# Design review: a nanobody against a probable 2-phosphosulfolactate phosphatase

The target was a probable 2-phosphosulfolactate phosphatase from Oscillospiraceae, and the binder was a nanobody (VHH) of 121 residues.

Target sequence: MQVTVYAQHDFVDPQQLAGSTAVVIDTFRATSTVTAALENGCAAVIPVAHKEDAFRLRREVPAYREALLGGERKTQIIPGFDCGNSPLEYTRARIGGRVLILSTTNGTKAMAKAERASAIYLGCLNNAEAVARRLWRRGEDVQIVCAGTKGNFSLEDVVSAGAMIHYLKLWGGGEVACNDLGYTAWKMFEGYGADMDGLLRPTRHYGTMLKNDLAEDIAYCIQLNISRSVPVCQNGQVILAPKEEETR

Starting nanobody: QVQLVESGGGLVQPGGSLRLSCAASGISLNLKIVGWYRQAPGKQRELVARSYNKSMLEYADSVKGRFTISRDNDKSTVYLQMNSLKPEDTAVYYCNIRKYRAPSDPNGGSWGQGTQVTVSS

In silico complex, binder last:
């Protein structure tokens, strides 16, 4: 099994994804938010790059007439939207049984770059082991696409990839090989993952979230393996992957 | 039924130490924010220390370096180690346990009845 980690979605060559399983990671916050929404009974998440597409889909697609619109611009809820990017907004009472149209530019671009993959999962620290278990069971080469922040490396995404690689190496040993960034991600997780707040506190995106009073979102998103839910992208939708049986 | 019971308060000389405990029943500390607050007579209740999770901690400036918040999720217990106590630390100390919340949904938490700490020569 070869695991390739991309620092951000623009580095992906889509032709390299055929016959591979892809994981899209945007730990602060998009993939953490999608995981929380689906955990709480969201029927499907519809990722869109632009707010105008969210309004158009709710207006024009009958199945989406009652959908929630989620998204932020510069950490504020988009005018006319129902919710922002916080995973904590998508409680069962609010999102259960409903469609979420989520405006996420980097997440949407990352999923588009991965479209030729055999499967596309969404990963974060919250579901890292569950995602890794799906990757291991599929047995294909793995492409981990970090969304990045403003076209740059984001440590929270890379260490989330490292968490997944940690579990793959526990199960596969020497049969799991990584590119240099995958090796780096794995070593960062193994060396520093026990103090995730200490690892991430000096980083730019962490600081931006603190400035915007998102300390509780940080505290939620950095928790390891609090969810067994694995989002899967299919036909322009993100749905919960079927749970695997533990005793088969 | 959630119940929080603080203990470990008392009278202590300046420079002394106390360890406060908060025993929680009817609630899991998993995925909870825990905190210690204090209220001196005639003053508003103020944050002393907060634990968002085991690694993400916040302290009031007046107690940094002297107080340490910790928790034992298996025992459903929250702690406050108070060192180098000053007369200004005299207050009733309250334990608080609450869920994570979005800005648009400010749910309240559970509070204990408080424990008195008096720092006097």

Residues are numbered sequentially along each chain, without an antibody numbering scheme. The site centred on a helical stretch of the target containing A215, E216, A219 and Y220. Around it lay target L88 and E89, also helical, and loop residues including Q223 and I226. The starting nanobody reached this surface with all three of its binding loops, CDR1 to CDR3.

Every structure and binding outcome here came from computation, with no experimental measurement behind it. Each design added a mutation to the template, meaning the best design up to that point, and was compared with it.

## Design 1: I33V

Predicted binding after I33V, in CDR1, was on par with that of the template. Binder I33 had rested against target E216, which valine, one carbon smaller, only grazed. Elsewhere, the hydrogen bonds from binder N53 to the target A219 backbone and from binder Y100 to target Q223 disappeared. Meanwhile, binder L31 gained contact with target Q223, and the backbone of binder S55 bonded to target R201. These changes may have offset one another, and the template kept I33.

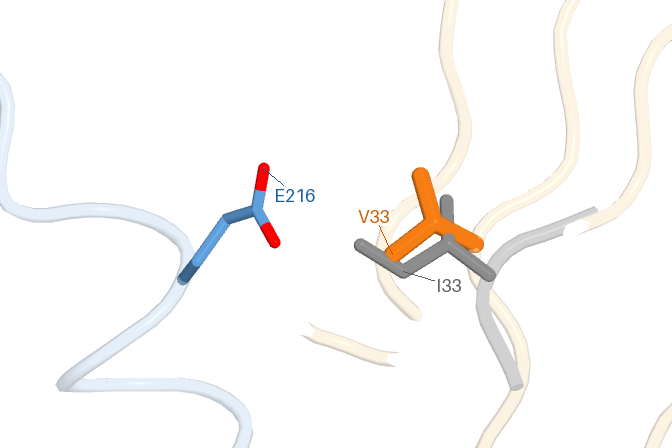
I33V beside target E216, with the old side chain in gray, the new one in orange and target residues in blue. These views use one predicted model apiece and draw its polar contacts as dashes; the text follows the consensus of the predictions, so the two can differ.

## Design 2: Y100L

The Y100L variant, altered in CDR3, was predicted to engage the target far less strongly than the template did. The tyrosine had lain against target L88 and A219 and hydrogen-bonded to Q223. With leucine, the nanobody could not be placed reliably. Leucine lacks both the broad ring and the hydroxyl, so lost packing and lost polar contact may each have contributed. The mutation was dropped.

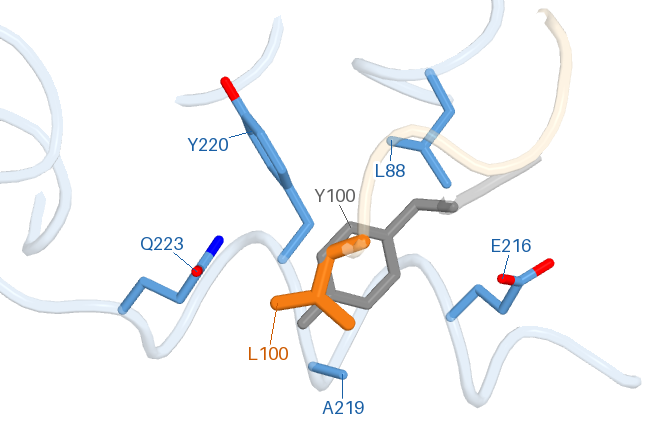
Y100L with target L88, E216, A219, Y220 and Q223.

## Design 3: P103R

In the P103R variant, modelled recognition of the target was better. The CDR3 proline had made no lasting contact, whereas arginine hydrogen-bonded to the backbone of target T75 and N212 and lay along D213 and L214. Arginine carries hydrogen-bond donors at the end of a long, flexible chain, which suits it to reaching backbone carbonyls. That added reach probably explained the gain, although removing proline's constraint could also have helped. This design became the template.

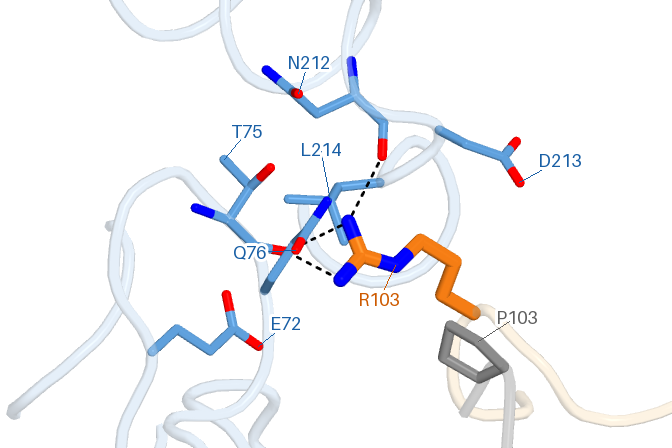
P103R among target E72, T75, Q76, N212, D213 and L214.

## Design 4: Y100L

On the template carrying P103R, Y100L sharply lowered predicted affinity. Tyrosine had still been touching target L88 and A219 and bonding to Q223, and its replacement again left no trustworthy model of the complex. The new arginine apparently could not make up for the loss, so Y100 stayed.

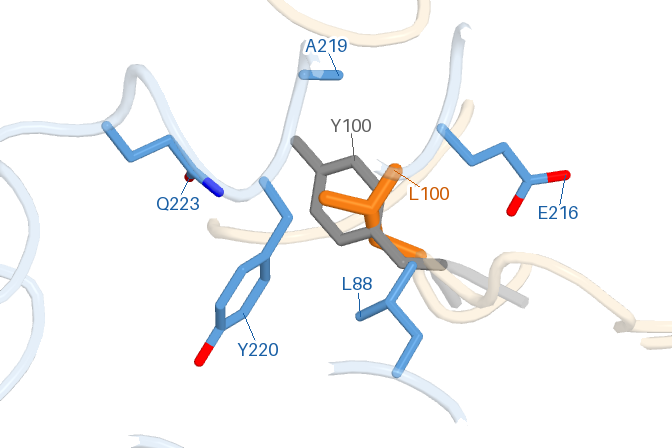
Y100L and the surrounding target residues L88, E216, A219, Y220 and Q223.

## Design 5: V34A

Computed binding after V34A, in CDR1, roughly matched that of the template. Neither valine nor alanine held a contact with the target. Binder L31 picked up packing against target Q223, while binder N53 lost its hydrogen bond to the target A219 backbone. The smaller side chain thus seemed to adjust the interface indirectly, with no net benefit, and it was not adopted.

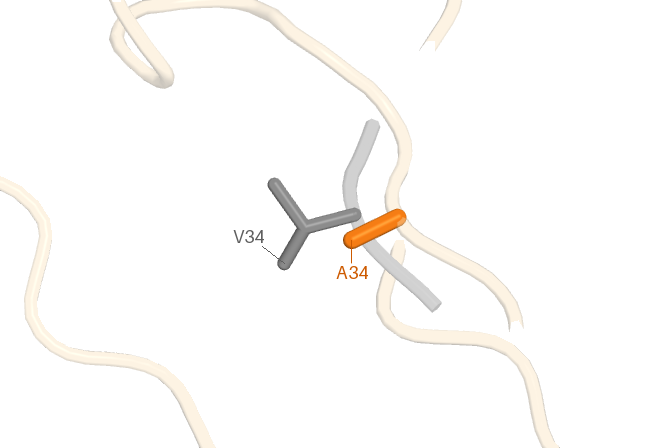
V34A, with no target residue near enough to be drawn.

## Design 6: I33Y

The I33Y variant was expected to engage the target much less strongly than the template did. Isoleucine had fitted against target E216, but tyrosine yielded no dependable bound arrangement. Since the smaller valine had been tolerated at this CDR1 position, the likeliest reading was that a large ring did not fit so close to the target helix. The template retained I33.

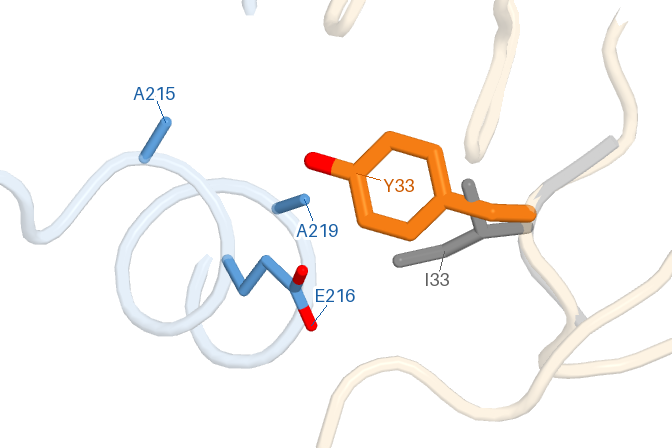
I33Y laid onto the earlier design's pose, beside target A215, E216 and A219.

## Design 7: R103Y

In the R103Y variant, predicted recognition of the target was poorer. Arginine's hydrogen bonds to the backbone of target T75 and N212 were gone, as was its packing along D213 and L214. Tyrosine settled against target I77 and E89 instead. Bulk and the absence of proline therefore seemed insufficient to match arginine, whose donors and positive charge probably suited this acidic neighbourhood better. R103 was kept.

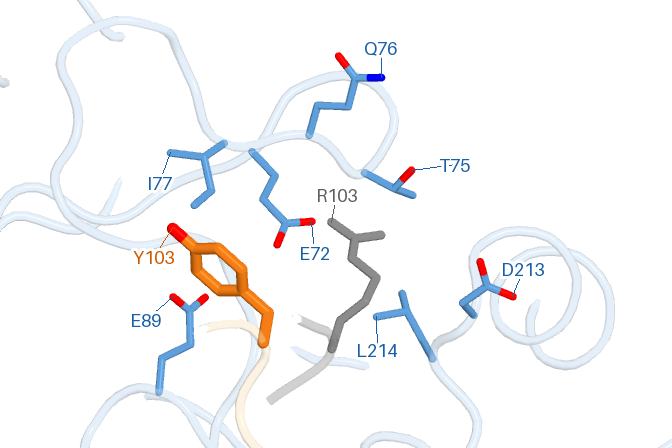
R103Y among target E72, T75, Q76, I77, E89, D213 and L214.

## Design 8: S104G

S104G, next to the new arginine in CDR3, raised predicted affinity. Neither serine nor glycine touched the target consistently, so direct contacts did not explain the result. Glycine allows backbone angles that other residues disfavour and may have eased the loop into its bound shape, but this remained conjecture. The template now carried P103R/S104G.

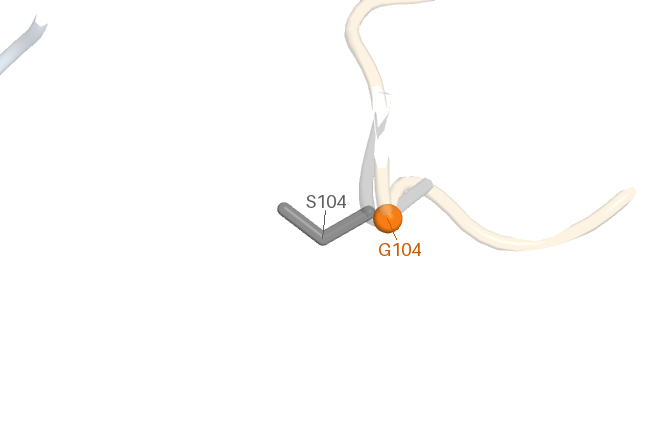
S104G, with no target residue close enough to appear.

## Design 9: Y100L

Modelled binding after Y100L was worse than that of the P103R/S104G template. This time the complex could be interpreted. Tyrosine had packed against target L88, A219 and Y220, and leucine preserved those contacts and added E216, but it gave up the hydrogen bond to Q223.

That bond had also vanished in I33V at no overall cost, so the ring's shape may have mattered along with its hydroxyl. The penalty was milder than on earlier templates, perhaps because the altered CDR3 was better supported. Y100 was retained.

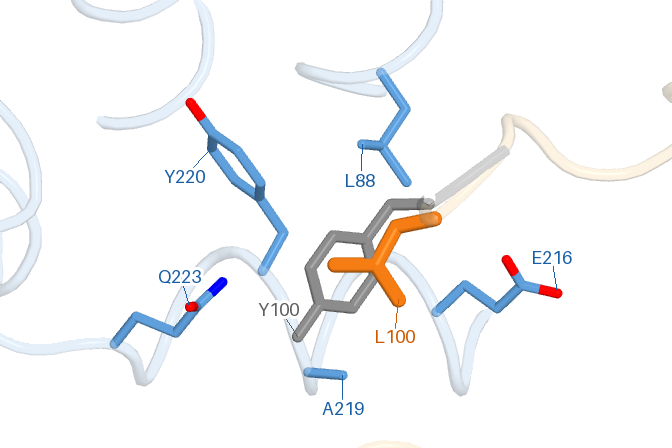
Y100L shown against target L88, E216, A219, Y220 and Q223.

## Design 10: L31W

The L31W variant, altered in CDR1, was predicted to engage the target less strongly than the template did. Leucine had touched target I226, and tryptophan covered Q223 as well. However, binder N53 no longer hydrogen-bonded to the target A219 backbone, nor binder Y100 to target Q223.

The large indole may have crowded these polar groups. I33V had lost the same bonds while gaining another and had come out level, so their loss was probably only part of the explanation. L31 stayed.

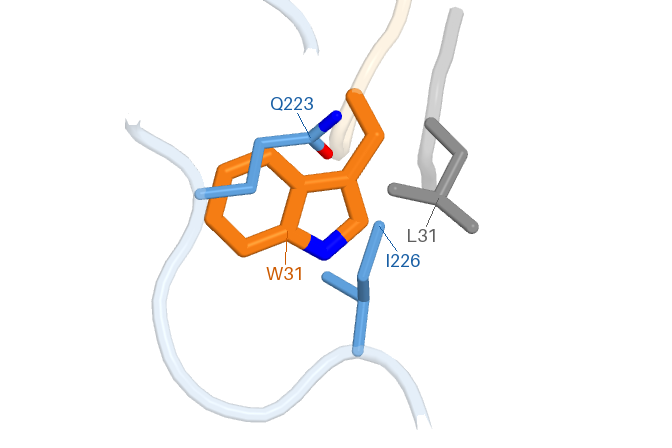
L31W next to target Q223 and I226.

## Design 11: L57Y

In the L57Y variant, computed recognition of the target was intact. This CDR2 leucine had only brushed target R201, and tyrosine found no regular partner. Binder Y52 also lost its contact with target A215, at no evident cost. Position 57 appeared peripheral, and the template was unchanged.

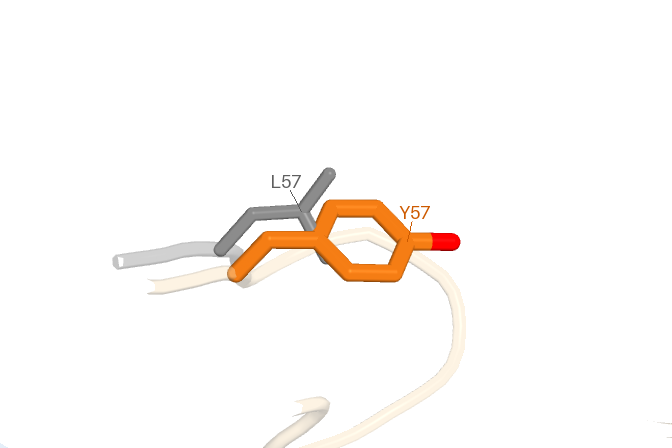
L57Y, with no target residue within drawing distance.

## Design 12: N30R

N30R, in CDR1, left predicted affinity about the same. Asparagine had formed no stable contact, while arginine reached the backbone of target I226 with a hydrogen bond. Such a bond may barely repay the cost of ordering a flexible side chain and displacing water, particularly without the packing that accompanied binder R103. The mutation was not carried forward.

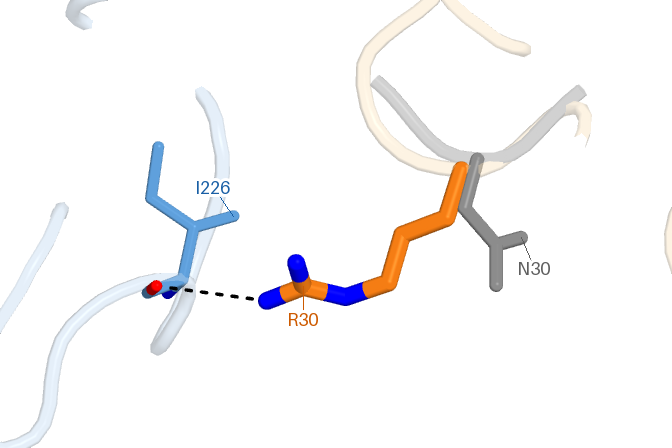
N30R beside target I226.

## Design 13: G108N

Predicted binding after G108N, further along CDR3, was level with that of the template. Neither residue maintained contact with the target. Unlike position 104, this position seemed to draw no particular advantage from glycine. With nothing gained, the template kept G108.

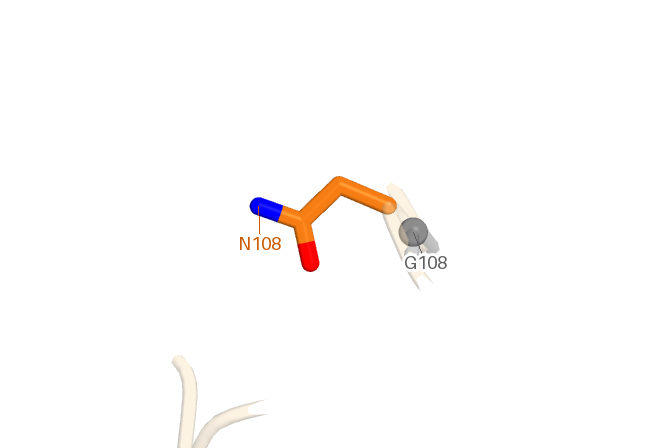
G108N, with no target residue near enough to show.

## Design 14: R98I

The R98I variant, altered in CDR3, was modelled as engaging the target far less strongly than the template did. Arginine had formed a salt bridge with target E216, and with isoleucine no credible placement emerged. A short, nonpolar side chain cannot pair with a carboxylate, which suggested that this charge pair anchored the interface, though a change in loop shape was also possible. R98 remained.

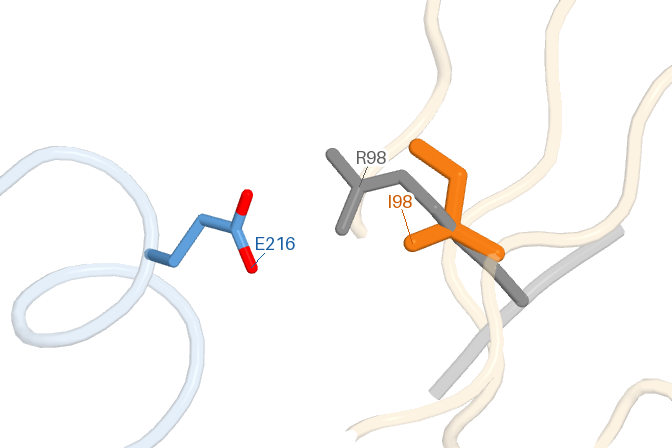
R98I laid onto the earlier design's pose, near target E216.

## The final design: P103R/S104G

The best design overall carried P103R/S104G. Its predicted binding was far better than that of the starting nanobody, and its interface was modelled with confidence.

Final nanobody: QVQLVESGGGLVQPGGSLRLSCAASGISLNLKIVGWYRQAPGKQRELVARSYNKSMLEYADSVKGRFTISRDNDKSTVYLQMNSLKPEDTAVYYCNIRKYRARGDPNGGSWGQGTQVTVSS

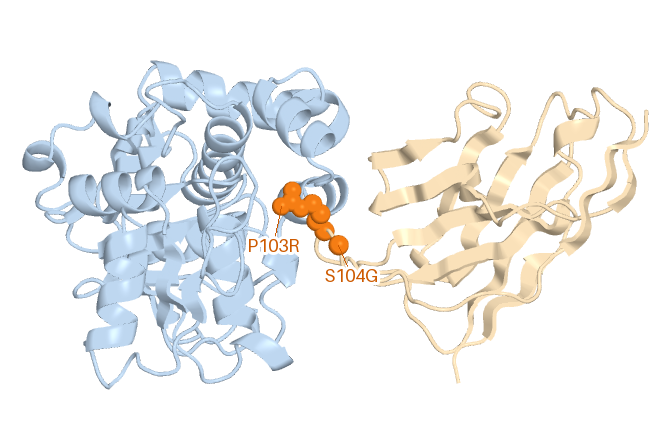
The whole final complex, with the target in pale blue, the binder in pale orange and the changes from the start, P103R/S104G, as orange spheres.

## What the predictions favoured against this target

The predictions favoured a CDR3 that met the target's acidic surface with positive charge. Binder R98 paired with target E216. In the final model binder R101 did so too, alongside its backbone hydrogen bond, although it was never mutated. At binder position 103, arginine outperformed proline and tyrosine, reaching the backbone of target T75 and N212. Glycine was preferred to serine beside it, possibly for flexibility. At position 100, tyrosine beat leucine on every template, offering a ring for target L88, A219 and Y220 and a hydrogen bond for Q223.

In CDR1, the models favoured modest aliphatic side chains: leucine at 31 against target I226, and isoleucine or valine at 33 near target E216. In CDR2, binder Y52, N53 and M56 contacted the surface around target A219, but their preferences went untested.

The changes to avoid, by these predictions, were large aromatics at binder positions 31 and 33, aliphatic replacements for R98 or Y100, and tyrosine in place of R103. The substitutions tried at 30, 34, 57 and 108 were tolerated but brought no expected gain, even where one added a hydrogen bond.